Designing a nanobody against a Xenorhabdus bovienii protein similar to phage T5p118

The target is a Xenorhabdus bovienii protein resembling T5p118 of bacteriophage T5, possibly just one domain of it: MITQGKLKNLLSYNPDSGEFYWNESKNNQLKAGDKAGWINGEGYINIEIEGMCYKSHRLAWLYMYGYTPKIIDHINRIRNDNRIINLRECDFSENARNRKIQINNKSGRVLNS

The starting nanobody is: QVQLVESGGGLAKPGGSLRLSCVATGTTYEINTMGWYRQAPGKDRELVAEIFINGFARYADSVKGRFTISRDDAKNAVYLQMSDLKSEDTAVYYCNIIIVKRRGGSPSVDTYWGQGTRVTVSS

Backbone model:
């Protein structure tokens, strides 16, 4: 996993827009200040950093808070809306509750996640 | 409580210079992003420049090479050095800061704007 320090050296994140920008030019097609990332087939934004592919919402959390939760949800369920206010950390108690609800969801109950 | 105090606007001739200043008071939180936006009559507000906490700065294409943004975190201040001014730079300039807080695992984004300072470039 990339460190917060290395992430901040390579990219800049605007928490109000939810977007990352490259700090330095990478090649003729990717210039400093260009928006980083692309939408993958699942609707998430991916950013490739030094040969490794990361999800932008997980990088946003690392950038802002210095750690990476096990689960990060999009509150409005729009997977490419990576404003920090739209991201939610799921803890152990909520994850256990969500797992119980998901088992019951096949019987027509509400899935909370 | 958070207040943004802008200064440095005014009248300039084409080719001239102005330096805008904006100081944030009333917060002990680290300021994530600071920037300058402008709005000319009959146009939408547009980004002029922004500077991130890591020191990286972005500029609108129309001002690259003429304007320089900087920040002084000890003073909670952001500056815009405007050089080689053109009539197209005439606008109200707004200071912007973004503060991100985390309360009980839920982030909040607090965005603050200055009142604006007028820049007029005319011959």
């Amino acid at each position: 996993m990339i460190t917060q320090g290395k992430l901040k050296n390579l990219l800049s994140y605007n928490p109000d827009s939810g977007e990352f920008y490259w700090n330095e030019s990478k090649n003729n097609q990717l210039k400093a200040g260009d928006k980083a990332g692309w939408i993958n087939g699942e609707g998430y934004i991916n950013i490739e950093i030094e040969g490794m592919c990361y999800k932008s919402h997980r990088l946003a959390w690392l950038y802002m808070y210095g750690y990476t939760p096990k689960i990060i949800d999009h509150i409005n369920r729009i997977r490419n809306d990576n404003r920090i206010i739209n991201l939610r950390e799921c803890d152990f108690s909520e994850n256990a509750r969500n797992r119980k609800i998901q088992i019951n969801n096949k019987s027509g109950r509400v899935l909370n996640s | 409580q958070v207040q943004l105090v802008e200064s440095g606007g005014g009248l300039a001739k084409p080719g001239g210079s102005l330096r805008l200043s904006c100081v944030a008071t009333g917060t002990t939180y680290e300021i994530n992003t600071m920037g300058w936006y402008r709005q000319a009559p009959g146009k939408d507000r547009e980004l002029v420049a922004e500077i991130f906490i890591n020191g990286f700065a972005r500029y609108a294409d129309s001002v690259k090479g003429r304007f320089t943004i900087s920040r002084d975190d000890a003073k909670n201040a952001v500056y815009l050095q405007m050089s080689d001014l053109k009539s197209e730079d005439t606008a109200v300039y707004y200071c912007n800061i973004i503060i991100v807080k985390r309360r009980g695992g839920s982030p909040s984004v607090d965005t603050y704007w200055g009142q604006g300072t007028r820049v007029t470039v005319s011959s």

The site centers on target residues S12 to D16, running from a strand into a loop, with Y21 alongside. The nanobody's CDR2 covers the strand, CDR1 meets P15, and CDR3 reaches D16 and a largely hydrophobic patch of W61, M64, Y65 and I84. Numbering is sequential along each chain, not by an antibody scheme. Every structure and outcome here is computed, and none has been tested experimentally.

Each design mutates the nanobody and is compared with the baseline, the best design so far. Only mutations that improve on it are kept.

What happens if we make F52W, F56L and R58L together? F52 lies across target S12, Y13, N14 and Y21, F56 covers S12, N23, A32 and G33, and R58 rests on Y21 while hydrogen bonding to the G33 backbone. Computed binding goes down sharply, and no reliable placement emerges. Tryptophan may be too large, and the leucines give up a ring and a hydrogen bond donor, but we cannot separate these effects.

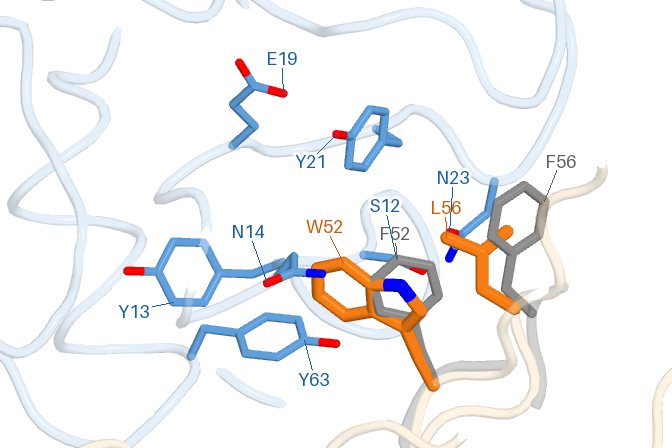
F52W and F56L laid onto the earlier pose near target S12, Y13, N14, Y21 and N23, with old side chains gray, new ones orange and target residues blue. In every panel, a dashed line is a polar contact in that particular model; the description keeps to bonds found in a majority of the models.

Does S108T, at a CDR3 position with no steady target contact, make a difference? It is predicted to be neutral, so the baseline stays. Threonine makes no lasting contact either, which probably leaves its extra methyl group little to do.

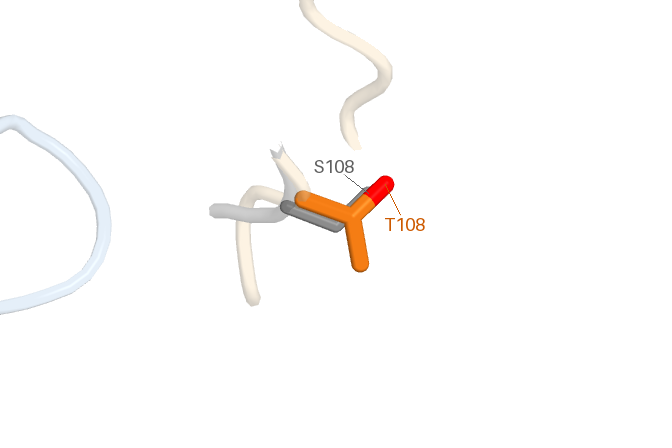
S108T, with no target residue close enough to draw.

How about S108T combined with F56Y and G105N? F56 sits against target S12, N23, A32 and G33, while G105 only grazes W61 and E89. The calculation strongly favors this design, and all three mutations enter the baseline. The pose shifts: Y56 rests on target N23, N105 meets E89 and hydrogen bonds to its backbone, and nanobody R58 gains a hydrogen bond to target Y21. T108 still makes no steady contact. Since S108T was neutral alone, the gain probably involves one or both of the others, perhaps through their added polar groups.

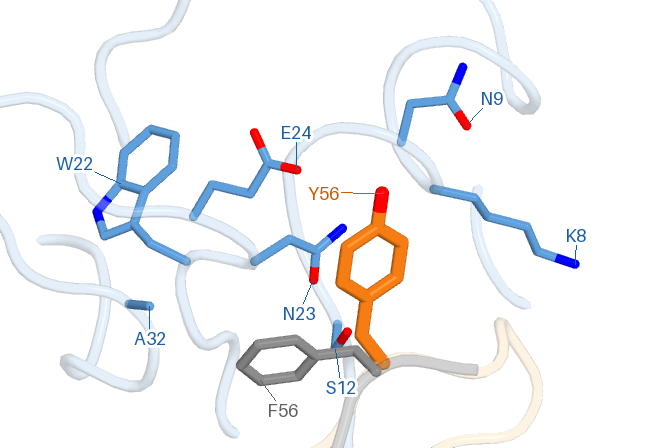
F56Y beside target S12, N23, E24 and A32.

What would you expect from E50S, I53R and P107I? E50 hydrogen bonds to target N14, I53 brushes Y63, and P107 leans on I84. The combination is predicted to be highly deleterious, leaving the nanobody's position uncertain. Serine may be too short to reach N14, and arginine may fit poorly beside Y63, though no single mutation can be blamed.

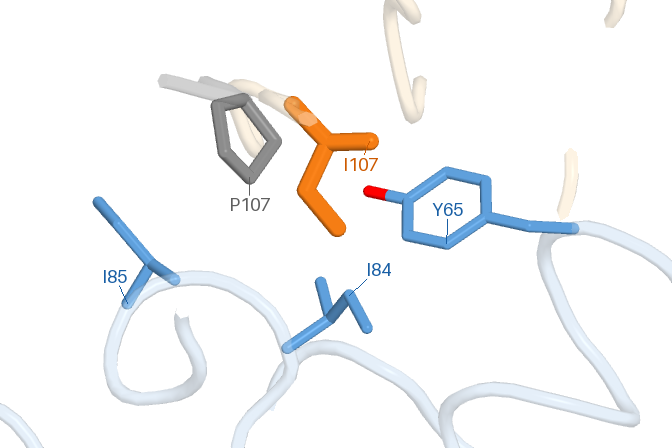
P107I laid onto the earlier pose, near target Y65, I84 and I85.

Can valine stand in for phenylalanine, as in F52V? The ring spans target S12, Y13, N14 and Y21. Computed binding falls steeply, and the complex has no dependable arrangement. Valine is hydrophobic too, but presumably too small to cover the same surface.

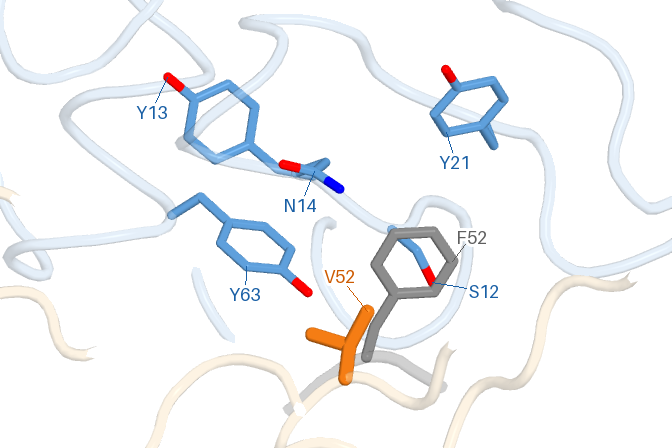
F52V with target S12, Y13, N14 and Y21.

Where do N54L, Y56D and N105T take us? N54 hydrogen bonds to target S12, Y63 and the backbone of K8 and L11. Y56 contacts N23, and N105 bonds to the E89 backbone. This design is strongly disfavored by the calculation. In a shifted pose, L54 skims target T3, D56 hydrogen bonds to it, T105 pairs backbone to backbone with E89, and nanobody P107 meets target Y65. Leucine's side chain cannot hydrogen bond, so losing the N54 network is a plausible cause, though it is not isolated here.

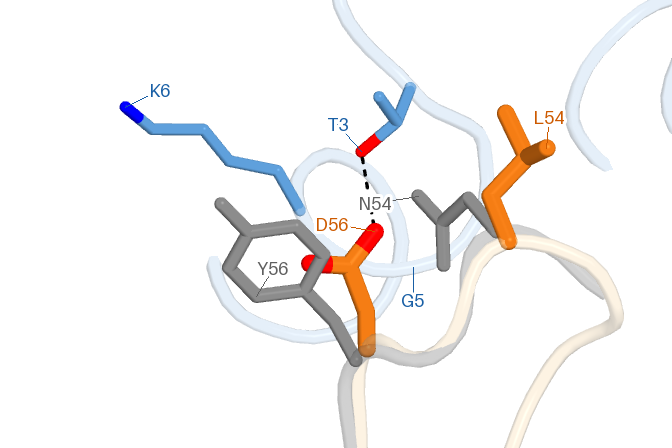
N54L and Y56D near target T3, G5 and K6, with the old binder laid onto the new pose.

And Y112Q, which replaces a CDR3 tyrosine that has no steady contact with the target? The mutation is predicted to be beneficial and joins the baseline. Glutamine makes no steady contact either, so the interface does not explain the gain. An effect on the loop's own shape is one possibility.

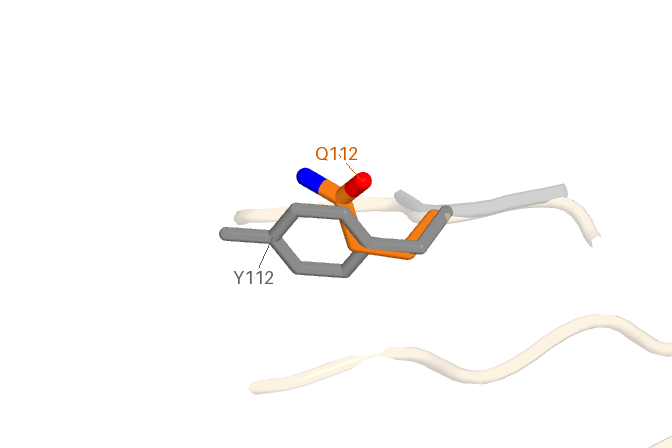
Y112Q, with no target residue near enough to be shown.

How does the design respond to I98T? The isoleucine sits against target D16. Computed binding goes down a long way. Threonine only grazes P15 and D16, which suggests that nonpolar bulk serves better here than a short polar group, even beside an aspartate.

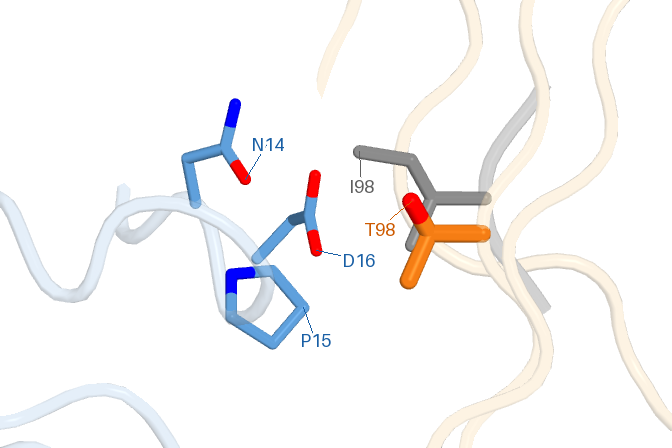
I98T next to target N14, P15 and D16.

Suppose we try I98L, R102H and N105R? In this baseline I98 contacts target D16, R102 lightly touches Y65, and N105 lies against R88 and E89, bonding to the E89 backbone. The calculation heavily disfavors the trio. L98 meets P15 and D16 and H102 rests on Y65, but R105 finds no steady partner, perhaps repelled by target R88. In CDR2, I53 also loses target Y63 and N54 loses its packing against K8, so the disturbance seems to spread.

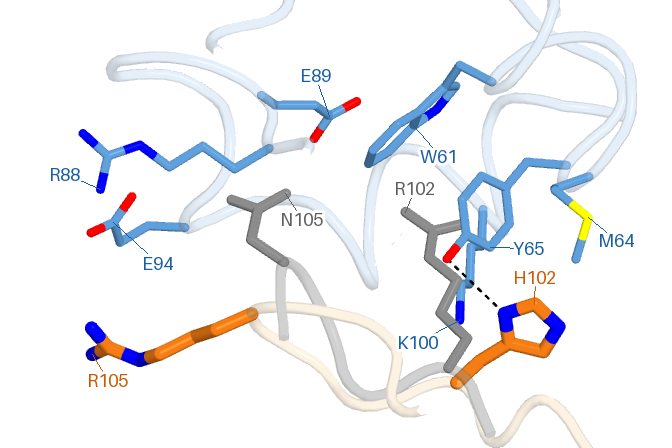
N105R and R102H near target W61, Y65, R88 and E89.

What about N32F, I98V and N105F? N32 rests on target P15, I98 on D16, and N105 on R88 and E89. Together they are predicted to be very deleterious. F32 reaches P15 and M64, and V98 touches P15 and D16, but F105 holds on to nothing. The same two CDR2 contacts disappear, hinting that the new side chains alter how the nanobody sits.

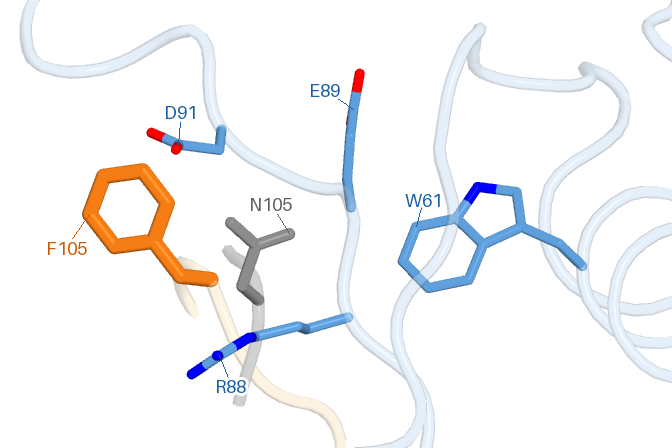
N105F near target W61, R88, E89 and D91.

Does it matter if P107, which leans on target I84, is changed by P107V? Computed binding goes up, and valine is carried forward. V107 keeps the I84 contact and nanobody R102 gains one with target W61, while N105 loses R88 and its bond to the E89 backbone. Freed from proline's ring, CDR3 may settle better on the hydrophobic patch, and that N105 bond appears dispensable. Isoleucine was tried here only with other mutations, so it offers no clean comparison.

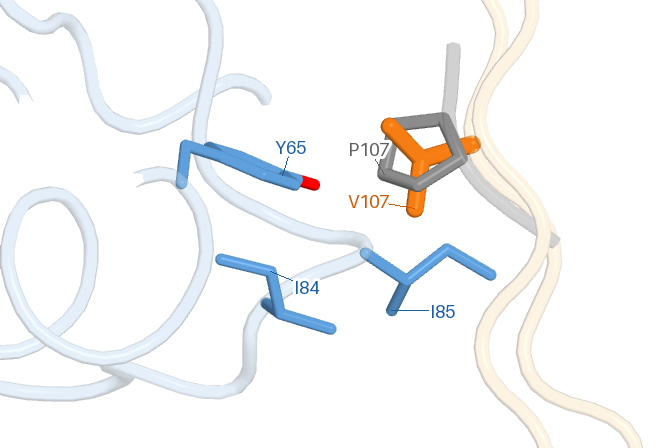
P107V beside target Y65, I84 and I85.

What does T33I do in CDR1, where threonine just brushes target Y13, N14 and P15? It is strongly disfavored by the calculation. I33 presses on N14, but nanobody N32 loses target P15 and I53 loses Y63. The larger side chain may prop the two surfaces apart.

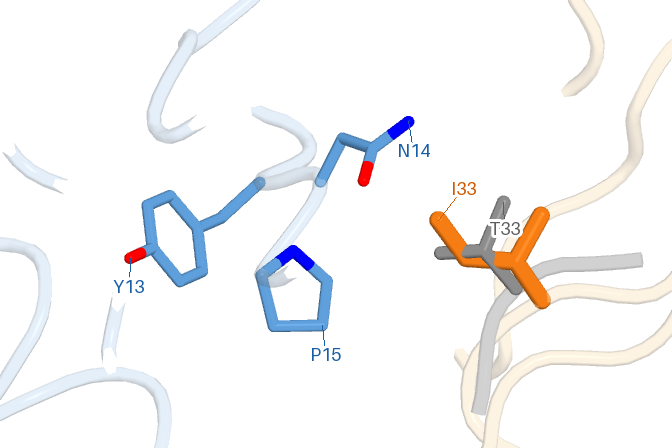
T33I facing target Y13, N14 and P15.

Is leucine a match for the ring lying over target S12, Y13, N14 and Y21, as F52L asks of it? The predicted effect is severely deleterious, with no trustworthy pose. Together with the valine result, this suggests that a broad, flat ring matters more than hydrophobicity alone.

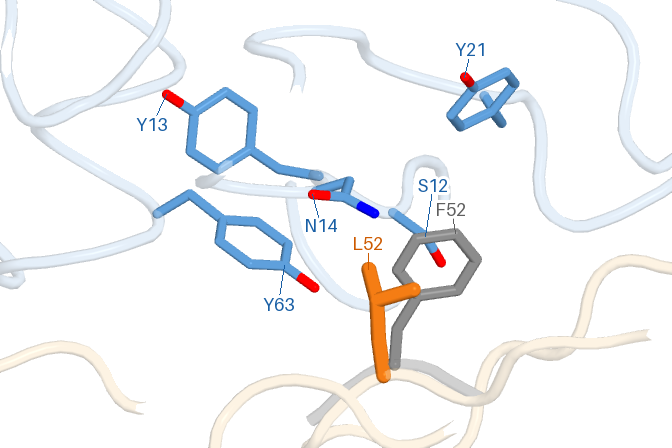
F52L laid onto the earlier pose, with target S12, Y13, N14 and Y21.

How does N32F behave alone, replacing the asparagine against target P15? Computed binding drops substantially. F32 touches P15, Y63 and M64, and nanobody Y56, R102 and V107 gain contacts with target E24, M64 and Y65 respectively. Yet nanobody V100 loses target P15 and I84, and I53 loses Y63. The ring probably displaces packing worth more than what it adds.

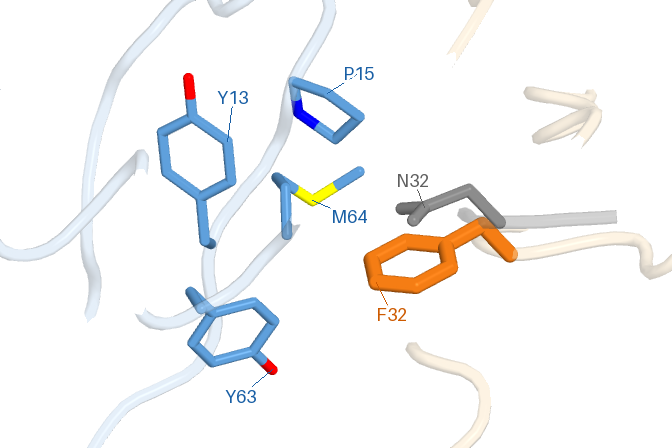
N32F among target Y13, P15, Y63 and M64.

What follows from three aspartates, E50D, F52D and Y56D? E50 bonds to target N14, F52 covers S12 to N14 and Y21, and Y56 contacts N23. The calculation strongly disfavors them and cannot place the nanobody with confidence. Removing two rings and clustering negative charge is likely costly, and the earlier results at 52 suggest that losing F52 could suffice.

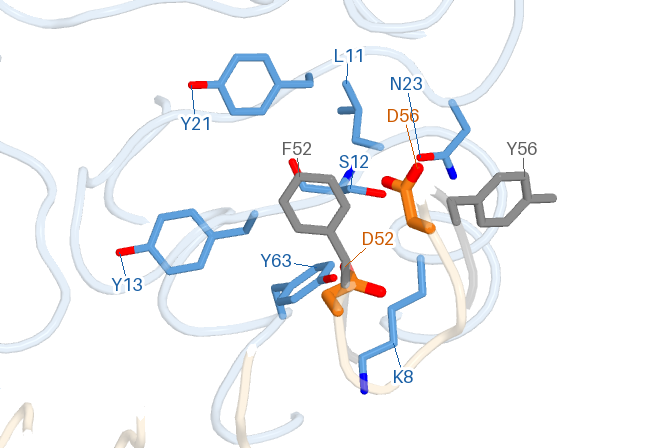
F52D and Y56D laid onto the earlier pose, near target S12, Y13, Y21 and N23.

What if Y56F and N105G restore two starting residues, alongside I98L? Y56 contacts target N23, I98 contacts D16, and N105 now has no steady partner. Computed binding goes far down. F56 keeps N23, L98 meets P15 and D16, and G105 grazes Y65. Nanobody R102 and V107 gain bonds to target M64 and Y65 respectively, but V100 loses P15 and I84, and I53 loses Y63. This echoes N32F and again points to that packing, without telling us which mutation disturbs it.

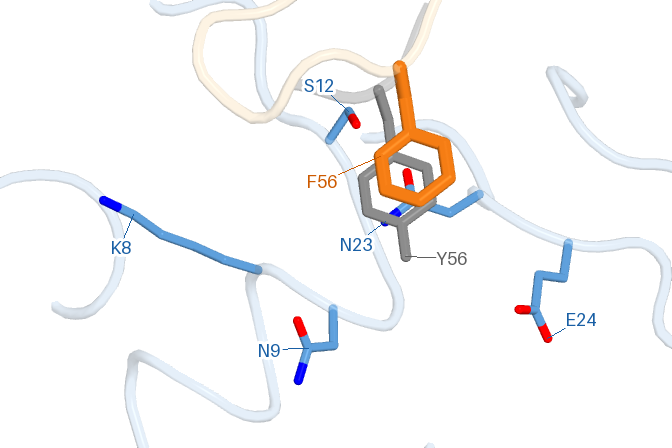
Y56F near target S12, N23 and E24.

How does N32H, a polar ring in place of the asparagine on target P15, compare? It is predicted to be markedly deleterious. H32 keeps the P15 contact and nanobody I98 gains one, so the contacts do not account for the loss. With both rings disfavored, the position may simply prefer something compact.

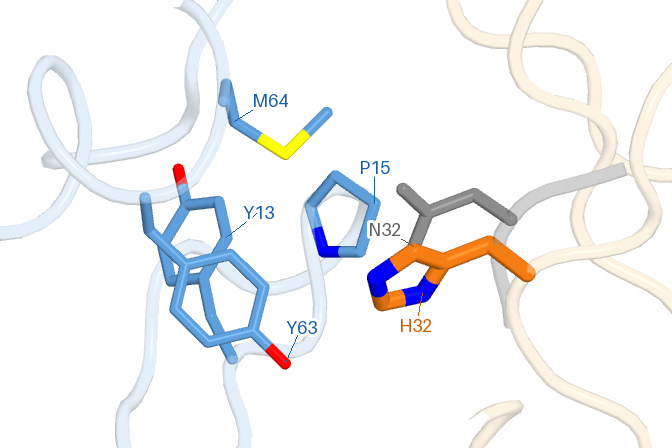
N32H among target Y13, P15, Y63 and M64.

What comes of T33S, N54P and R58K? T33 skims target Y13 to P15, N54 bonds to K8, L11, S12 and Y63, and R58 bonds to Y21 while lying against it and G33. Computed binding falls greatly, and no convincing pose remains. Proline cannot supply asparagine's hydrogen bonds, and lysine lacks arginine's flat guanidinium group. Either could contribute, as could the smaller serine.

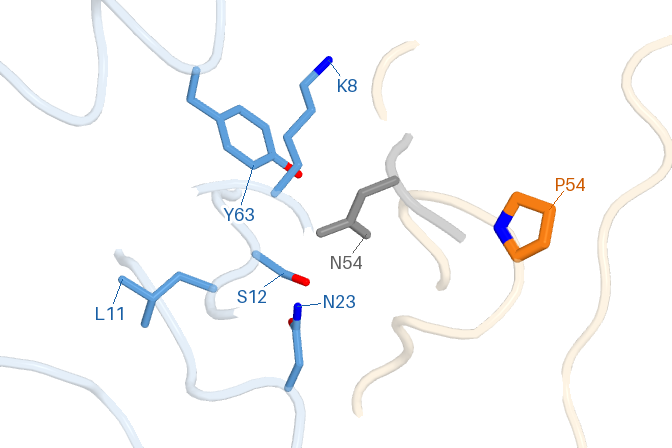
N54P laid onto the earlier pose, near target K8, L11, S12 and Y63.

The best design carries F56Y, G105N, P107V, S108T and Y112Q. It is strongly favored over the start, with a confidently predicted interface, and its sequence is: QVQLVESGGGLAKPGGSLRLSCVATGTTYEINTMGWYRQAPGKDRELVAEIFINGYARYADSVKGRFTISRDDAKNAVYLQMSDLKSEDTAVYYCNIIIVKRRGNSVTVDTQWGQGTRVTVSS

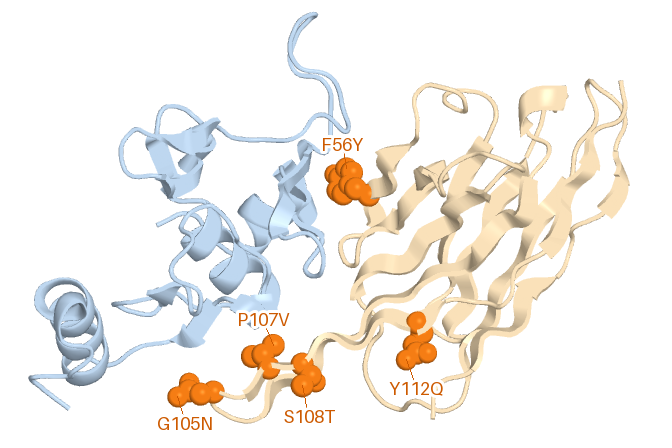
The final complex, with the target pale blue, the binder pale orange and side chains that differ from the start as orange spheres.

So what does this target want? In CDR2, the predictions favor phenylalanine at 52 over target S12 to N14 and Y21. Around it, the best design has polar partners: E50 for target N14, N54 for S12, Y63 and the K8 and L11 backbone, and R58 for Y21. I53 rests on target Y63 and Y56 on N23. These neighbors were only changed in groups, so their individual worth is less certain.

In CDR3, the predictions favor isoleucine at 98 against target D16, valine at 107 against I84, and, for reasons the contacts do not show, glutamine at 112. Nanobody V100 covers target P15, M64 and I84, while R102 lies along W61 and Y65, hydrogen bonds to Y67 and forms a salt bridge with E89.

The calculations argue against small aliphatic residues at 52, threonine at 98, rings at 32 and isoleucine at 33. In CDR1 they favor keeping the compact N32 and T33 near target P15, since added bulk there brings new contacts but weaker predicted binding.